# Substitutions in a nanobody modelled against a phosphopantetheine-binding protein

Target, a phosphopantetheine-binding protein from Xanthomonadaceae (possibly one domain of it): METTERTTLELLARELEKITDSERCPVDVSLTELGVDSINIIEMIVFCESLYGAFDPEKIEINNFTTLEGLDRQLTALTVPVVA

Starting nanobody (VHH): QVQLVESGGGLVQPGGSLRLSCAASGFTFEDHTLNWYRQVPGQGLEWVTSISPNGRTLYADSVKGRFTVSRDNPKSTVSLQMNSLKPEDTGVYYCMALRFGPDVEFHWGQGTQVTVSS

This is the structural model for those sequences.
């Protein structure tokens, strides 16, 4: 049995599933295709601050092609993850 | 030309109140989620509160119960009522407008200083 916090990407996917009330959020599908809207983006940003640490939201590229993989890569490059 | 202009900052004693305002122009205000962020000395940019186009609000735990966000779409303004202010609320407060859809828009203001000090 593996831990509940194996990767930041896994944690990000699980949170988006909760936000969108989805059974599964593939990490290589765009946020638009997953049904994310503007308030969902804010919910994700707030969660990302708790997961990756503080970051300047202006430094993150979010567009209609952004995937969870892409978001994770950008945030990892910008921050030092806060691990409990 | 997109503009977001914050106002209403100043010096206030602990326990006091301030009301911040952000006036917007150059974009379709009513389609955007409006947000307040703050830059606290010694820390990064911190999310404070958001209000969606249909009025749904979200608050950081640190301000919940003390701060109230509101929007006035006809006037293209978002306001932040800050009550029971604490020294840790000191910082530069920025408004931000976000639209996520076919095109993603982020628009930031230049900030207004809030200082809570005896």
């Amino acid at each position: 049995m593996e831990t509940t916090e194996r990767t930041t990407l896994e944690l990000l996917a699980r949170e988006l599933e909760k936000i969108t009330d989805s059974e599964r959020c593939p990490v290589d599908v765009s946020l638009t295709e997953l049904g994310v809207d503007s308030i969902n983006i804010i919910e994700m940003i707030v969660f990302c601050e708790s997961l990756y640490g503080a970051f300047d939201p202006e430094k993150i590229e979010i567009n209609n092609f952004t995937t969870l993989e892409g978001l994770d890569r950008q945030l990892t490059a910008l921050t030092v993850p806060v691990v409990a | 030309q997109v503009q977001l202009v914050e106002s209403g900052g100043g010096l206030v004693q602990p326990g006091g109140s301030l009301r911040l305002s952000c006036a917007a122009s150059g974009f379709t205000f009513e389609d955007h989620t409006l947000n307040w962020y703050r830059q606290v000395p010694g820390q990064g940019l911190e999310w404070v509160t958001s209000i969606s186009p249909n009025g749904r609000t979200l608050y950081a735990d640190s301000v919940k119960g003390r701060f109230t966000v509101s929007r006035d779409n006809p006037k293209s303004t978002v306001s932040l009522q800050m009550n029971s202010l604490k020294p840790e609320d000191t910082g530069v407060y920025y408004c931000m407008a976000l639209r996520f859809g076919p095109d993603v828009e982020f628009h930031w203001g230049q900030g207004t200083q809030v200082t809570v000090s005896s």

The target site comprised a helical stretch from Ser38 to Glu49, the neighbouring Thr32, Val36 and Asp37, and a segment from Pro57 to Asn64. It combined hydrophobic side chains, notably Ile39, Ile41, Ile42 and Ile62, with acidic ones such as Glu43 and Glu58. Both chains are numbered sequentially, without an antibody numbering scheme.

All structures and effects described here are predictions from models, and none was checked by experiment. In each round, a script made substitutions in the incumbent, the best nanobody up to that point, and the variant was compared with it.

## 1. L58F and P102V

Leu58 in the nanobody's CDR2 lay against target Ile39 and Glu43, while the backbone of Pro102 in CDR3 hydrogen-bonded to target Asn64. Replacing both was predicted to weaken binding, and the starting design remained the incumbent. The variant could not be placed reliably on the target, so the cause was unclear.

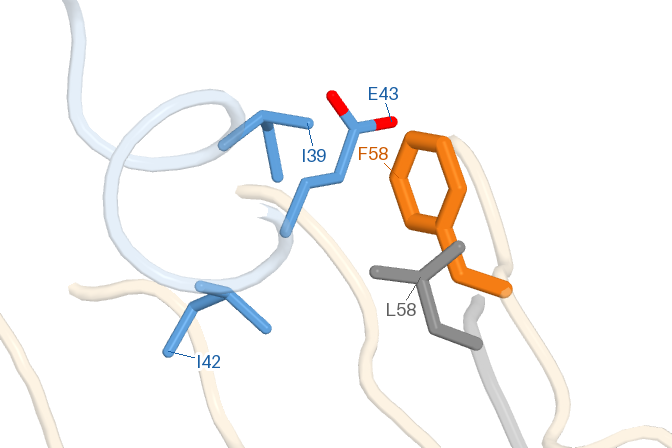
L58F near target Ile39, Ile42 and Glu43, with the old side chain gray, the new one orange and target residues blue. Throughout, dashed lines are the polar contacts of just the one model drawn; the text goes by what most predictions agree on, which may be fewer bonds.

## 2. T33I and F100L

Thr33 in CDR1 grazed target Ser38, Ile39 and Ile42. Phe100 in CDR3 contacted target Val36, Asp37, Ser38, Ile41 and Ile62, with a backbone hydrogen bond to Ser38. Predicted binding weakened greatly, and the pair was discarded. No dependable complex emerged, although leucine might be expected to cover less of this broad patch than an aromatic ring.

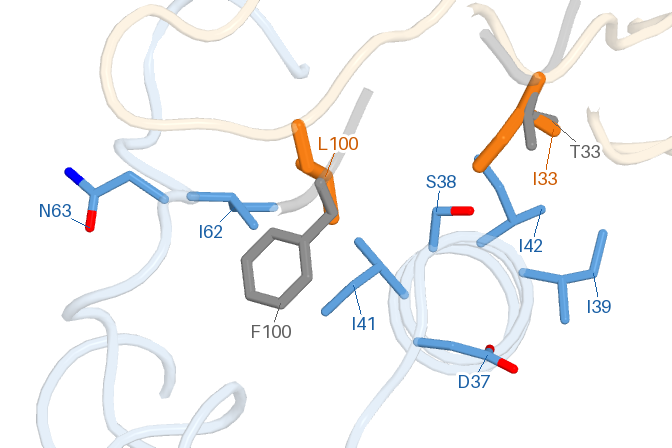
T33I and F100L among target residues including Ser38, Ile39, Ile41 and Ile62.

## 3. T33Y and F100P

The same nanobody positions, Thr33 near target Ile39 and Phe100 against target Ile41 and Ile62, became tyrosine and proline. This too was predicted to weaken binding severely and was dropped. The binding mode was uncertain. Tyrosine may have crowded the helix, while proline removed both the aromatic ring and a backbone hydrogen-bond donor.

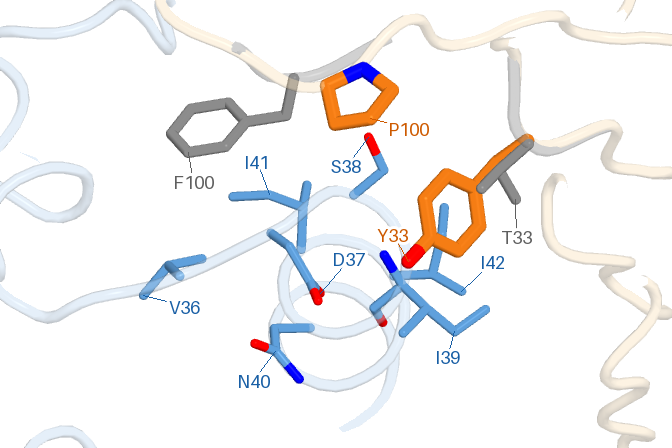
T33Y and F100P laid onto the earlier pose, near target Val36 through Ile42.

## 4. G101A and P102D

Gly101 and Pro102 in CDR3 each hydrogen-bonded through their backbone to target Asn64. The substitutions were predicted to strengthen binding, and the variant became the incumbent.

Asp102 retained a backbone bond to Asn64, whereas Ala101 only brushed target Thr32 and Asn64. Nanobody Thr33 gained packing and a hydrogen bond with target Ser38, while Phe100 lost its bond to that residue. Exchanging glycine and proline may have reshaped the loop favorably, but their contributions could not be separated.

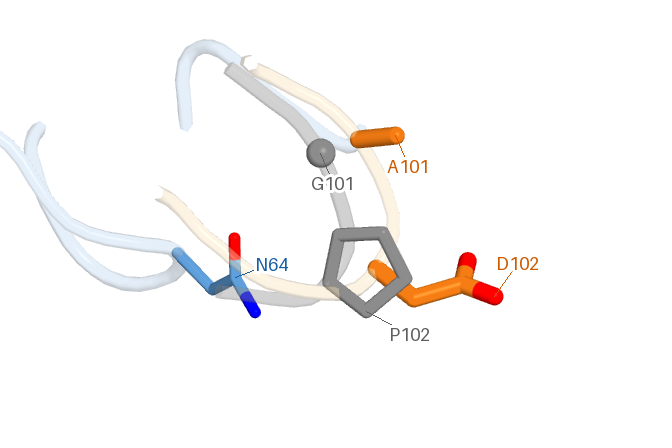
G101A and P102D beside target Asn64.

## 5. S52A and M96W

Ser52 in CDR2 rested on target Ile39, and Met96 in CDR3 just reached target Ile42. A large predicted weakening of binding followed, leaving the incumbent in place. Ala52 still contacted Ile39 and Trp96 packed against Ile42, but nanobody Thr33 no longer packed against target Ser38. These contacts hardly explained so large a loss, though tryptophan's bulk may have strained the fit.

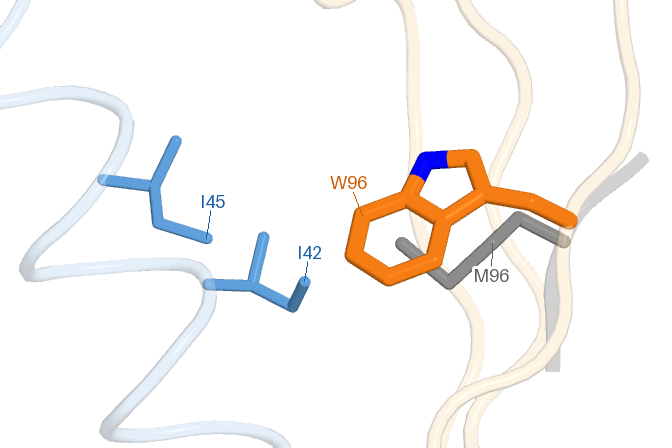
M96W near target Ile42 and Ile45.

## 6. T33V and L34M

In CDR1, Thr33 now packed against target Ser38 and Ile39, hydrogen-bonding to the former and to the backbone of the latter. Leu34 had no consistent target contact. The variant was predicted to bind more strongly and replaced the incumbent.

Val33 kept the packing without the hydrogen bonds, and Met34 likewise lacked steady contact. In CDR3, Phe100 recovered its bond to target Ser38, Asp102 formed a backbone-to-backbone bond with target Asn64, and Val104 reached target Ile41. A nonpolar group of threonine's size plausibly suited Ile39, although Met34 may have contributed indirectly.

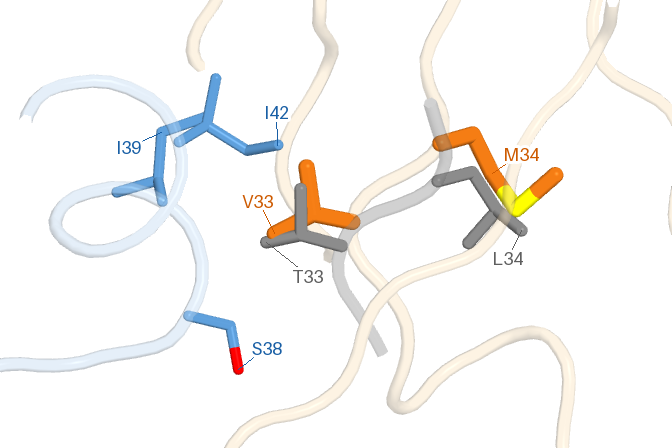
T33V and L34M with target Ser38, Ile39 and Ile42.

## 7. S50D and S52K

Ser50 in CDR2 made slight contact with target Ile39 and Ile42, and Ser52 lay against Ile39. Binding was predicted to weaken sharply, so neither substitution was kept. The model gave no trustworthy arrangement. Both new side chains were larger and charged, probably a poor match for a surface of isoleucines.

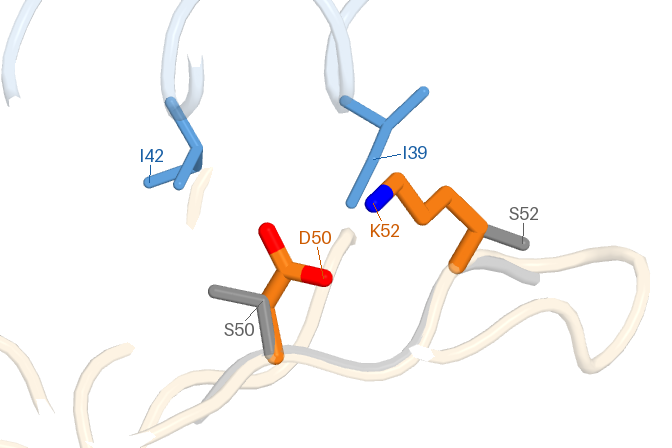
S50D and S52K laid onto the earlier pose, beside target Ile39 and Ile42.

## 8. R56Q and R99N

Arg56 in CDR2 formed a salt bridge with target Glu43, while Arg99 in CDR3 skimmed target Ser38. The pair was predicted to weaken binding and was set aside. Gln56 only grazed target Ile39, and Asn99 remained marginal at Ser38. Loss of the salt bridge was the likeliest cause, though both substitutions removed positive charge near an acidic target.

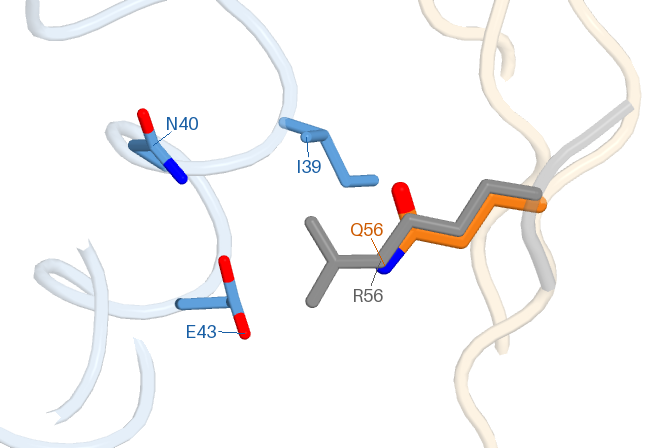
R56Q with target Ile39, Asn40 and Glu43.

## 9. N35Y and R99H

Asn35 in CDR1 sat against target Ile42, and nanobody Arg99 lightly touched target Ser38. The incumbent stood, because predicted binding was much weaker. The variant's position on the target was unresolved. Tyrosine may have been too large for a space where asparagine already met the helix.

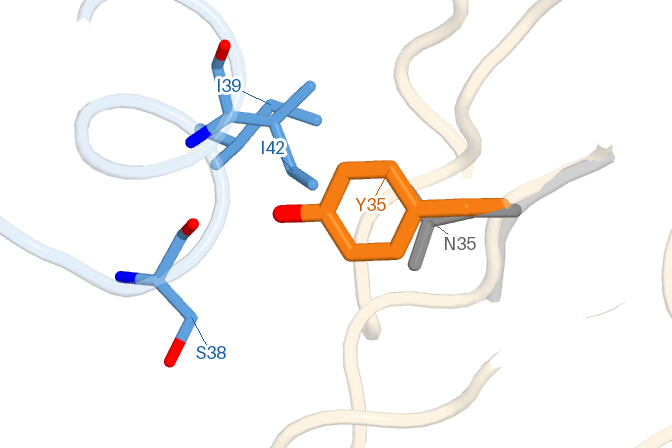
N35Y laid onto the earlier pose, near target Ser38, Ile39 and Ile42.

## 10. S50V and F100L

Nanobody Ser50 lay at the fringe of target Ile39 and Ile42, while Phe100 spanned target Val36, Asp37, Ser38, Ile41, Ile62 and Asn63. The substitutions were predicted to weaken binding substantially and were rejected.

Val50 packed against both nearby isoleucines, but Leu100 fell short of Ile62 and Asn63. Nanobody Val104 lost target Ile41, and Trp108 replaced Phe106 against target Pro57. The shorter reach of leucine probably loosened CDR3, although Val50 could also have displaced the helix.

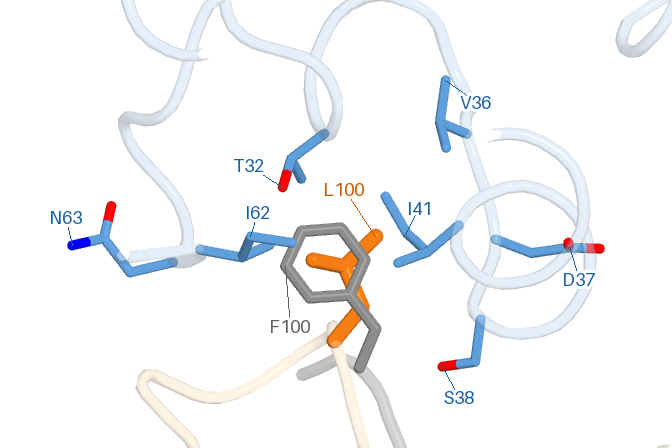
F100L among target residues including Val36, Ser38, Ile41, Ile62 and Asn63.

## 11. D103R and F106I

In CDR3, Asp103 contacted target Asn63, and Phe106 covered target Ile45, Pro57 and Glu58. Stronger binding was predicted, making this variant the incumbent. Arg103 stayed against Asn63, while Ile106 kept Pro57 and Glu58 but gave up Ile45. The contacts did not explain the gain. A positive charge may have complemented the acidic target, or the smaller isoleucine may have fitted more easily.

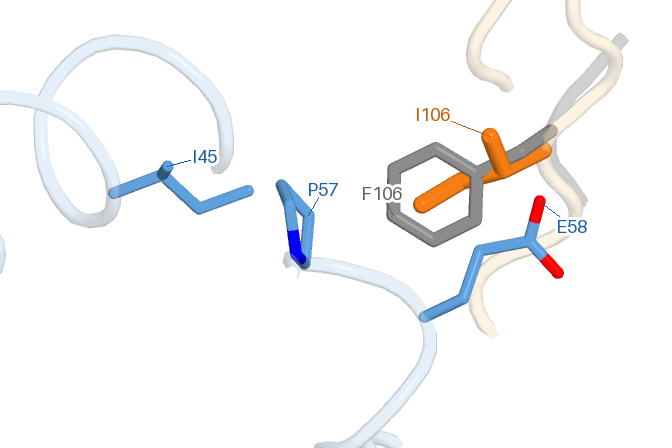
F106I with target Ile45, Pro57 and Glu58.

## 12. A101D and R103I

Nanobody Ala101 brushed target Asn64, and Arg103 rested against target Asn63. These substitutions were predicted to weaken binding considerably and were not carried forward.

Asp101 only grazed target Thr32 and Asn64, and Ile103 had no steady contact. Nanobody Leu45 gained target Pro57, and Phe100 exchanged target Asn63 for Asp37. Val104 lost target Ile41, while Asp102 still bonded to Asn64 but no longer backbone to backbone. The more negative loop may have sat poorly on the acidic target.

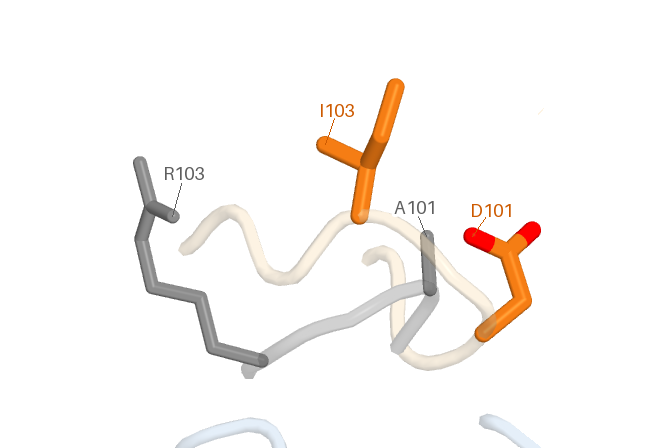
A101D and R103I, with the old binder laid onto the new pose and no target residue close enough to draw.

## 13. V33I and I106Y

Val33 in CDR1 packed against target Ser38 and Ile39, and Ile106 in CDR3 against target Pro57 and Glu58. Enlarging both produced far weaker predicted binding, and the incumbent was retained. No reliable complex was obtained. Crowding was plausible at either position, though earlier incumbents had accommodated an aromatic ring at 106.

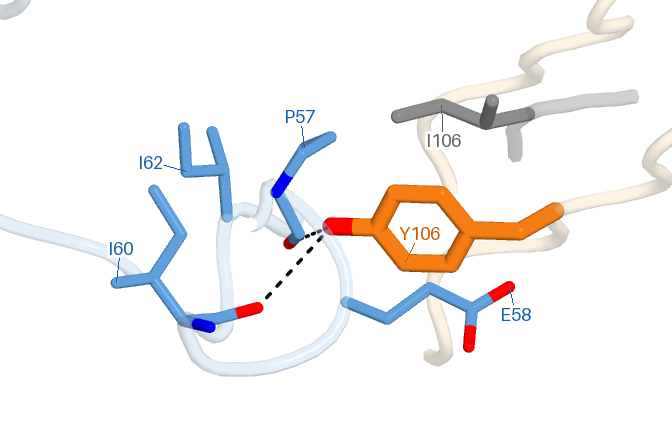
I106Y near target Pro57, Glu58, Ile60 and Ile62.

## 14. F100L and R103D

Nanobody Phe100 contacted target Val36, Ser38, Ile41, Ile62 and Asn63, the last shared with Arg103. The pair was predicted to weaken binding greatly and was discarded.

Leu100 kept Ser38 and Ile41 and touched target Asp37, but missed Val36, Ile62 and Asn63. Asp103 only skimmed Ile62 and Asn63. Nanobody Leu98 and Val104 lost target Ile42 and Ile41, respectively. The resemblance to round 10 suggested that the ring supported neighbouring contacts, although the charge reversal may also have mattered.

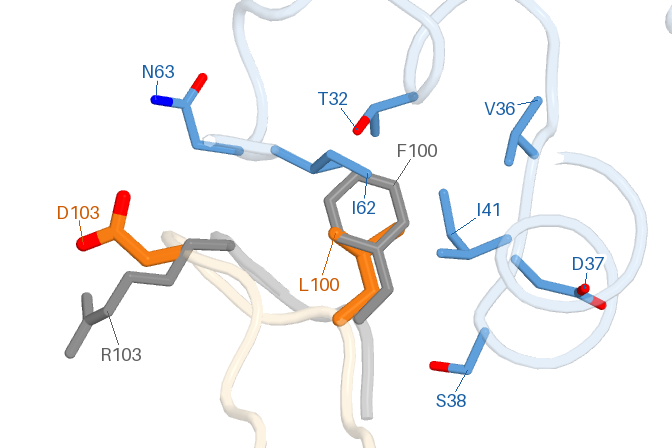
F100L and R103D with target residues including Ser38, Ile41, Ile62 and Asn63.

## 15. S50E and L58V

In CDR2, Ser50 grazed target Ile39 and Ile42, and Leu58 lay across target Ile39 and Glu43. Predicted binding fell steeply, so the incumbent was unchanged. The model did not settle on a credible placement. Glutamate may have put a charge against hydrophobic residues, while valine may have been too short to replace leucine.

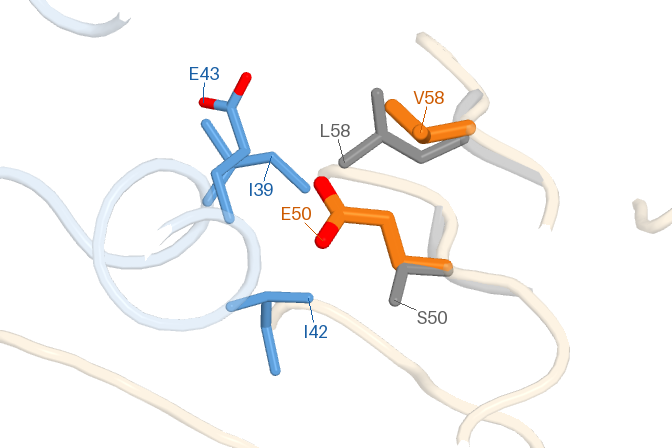
S50E and L58V laid onto the earlier pose, near target Ile39, Ile42 and Glu43.

## 16. S50N and R56N

Nanobody Ser50 bordered target Ile39 and Ile42, and Arg56 paired with target Glu43. Asparagine at both positions was predicted to weaken binding severely and was not adopted. The geometry was again uncertain. Asn56 could not form a salt bridge, and the failure of uncharged replacements at 50, here and in round 10, hinted at limited room there.

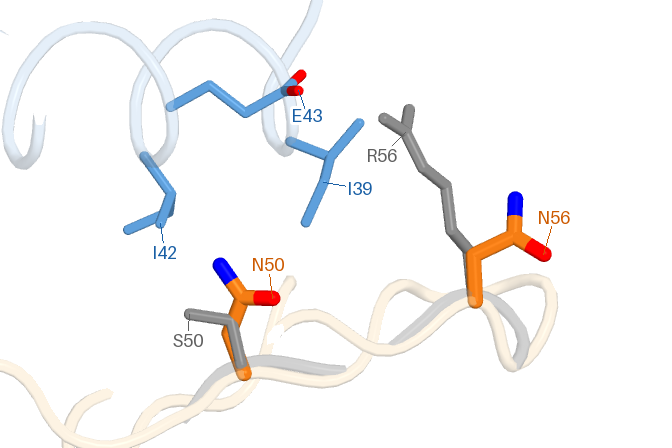
S50N and R56N laid onto the earlier pose, beside target Ile39, Ile42 and Glu43.

## 17. L98S and V104K

Leu98 in CDR3 packed against target Ser38, Ile41 and Ile42. Val104 contacted target Ile41 and Ile62, sharing a backbone-to-backbone hydrogen bond with Ile62. Much weaker binding was predicted, and the variant was rejected.

Ser98 only brushed Ile42. Lys104 kept the Ile62 interactions and hydrogen-bonded to the backbone of target Pro57, Glu58 and Ile60, but left Ile41. Nanobody Phe100 lost target Val36 and Asn63, and Asp102 lost its backbone pairing with target Asn64. The new polar bonds apparently could not offset the lost hydrophobic packing.

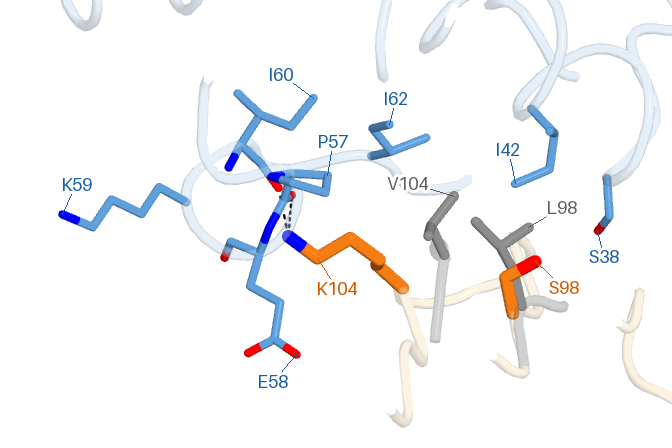
L98S and V104K with target residues including Ile42, Pro57, Glu58, Ile60 and Ile62.

## 18. L58R and D102W

Nanobody Leu58 contacted target Ile39 and Glu43, while Asp102 paired its backbone with that of target Asn64. The substitutions were predicted to weaken binding greatly, and the incumbent stayed. With no dependable complex, the cause remained open. Arginine may have suited Ile39 poorly despite the nearby glutamate, or tryptophan may have disturbed the loop.

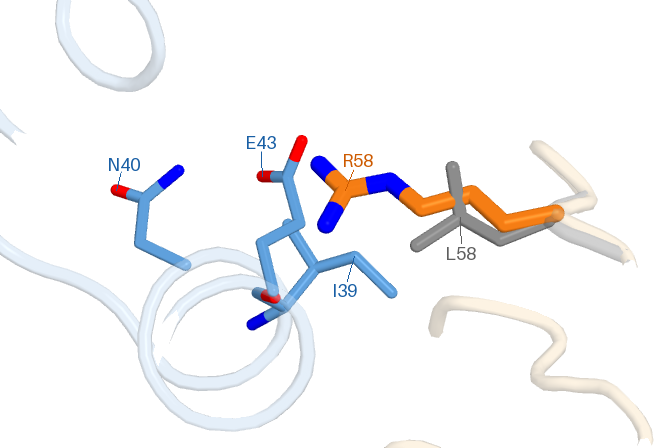
L58R laid onto the earlier pose, near target Ile39, Asn40 and Glu43.

## The resulting design

The best design came from round 11 and carried T33V, L34M, G101A, P102D, D103R and F106I. Its interface was modelled with confidence, and it was predicted to bind far more strongly than the starting nanobody.

Final sequence: QVQLVESGGGLVQPGGSLRLSCAASGFTFEDHVMNWYRQVPGQGLEWVTSISPNGRTLYADSVKGRFTVSRDNPKSTVSLQMNSLKPEDTGVYYCMALRFADRVEIHWGQGTQVTVSS

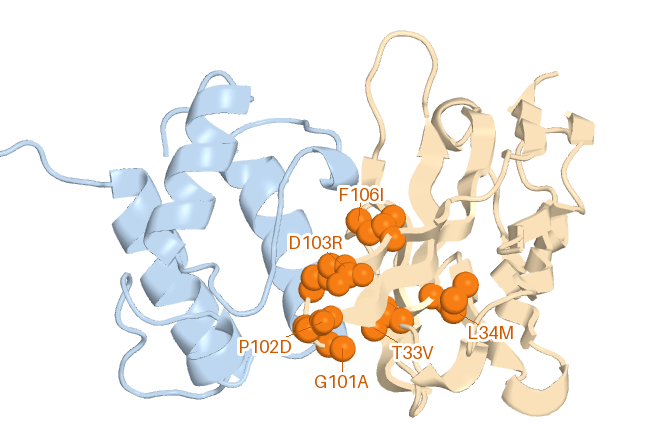
The final complex, with the target pale blue, the nanobody pale orange and side chains that differ from the start as orange spheres.

## What the predictions favor

Because substitutions came in pairs, preferences at single positions remain inferences. The predictions favored a hydrophobic centre in CDR3, with aromatic Phe100 reaching from target Val36 to Ile62 and aliphatic Leu98 and Val104 flanking target Ile41. Backbone hydrogen bonds from nanobody positions 100, 102 and 104 anchored the loop to target Ser38, Asn64 and Ile62.

Against target Ile39 and Ile42, the favored nanobody residues were compact Val33, Asn35, Ser50 and Ser52, alongside hydrophobic Trp47 and Leu58. At the edges, Arg56 supplied a positive charge for target Glu43, Arg103 met target Asn63, Ile106 covered target Pro57 and Glu58, and Trp108 hydrogen-bonded to Glu58.

The predictions argued against shrinking nanobody Phe100, removing the charge of Arg56, making Leu98 and Val104 polar, or placing bulky or charged side chains against the target's central isoleucines. Added contacts did not help when the packing around CDR3 was lost.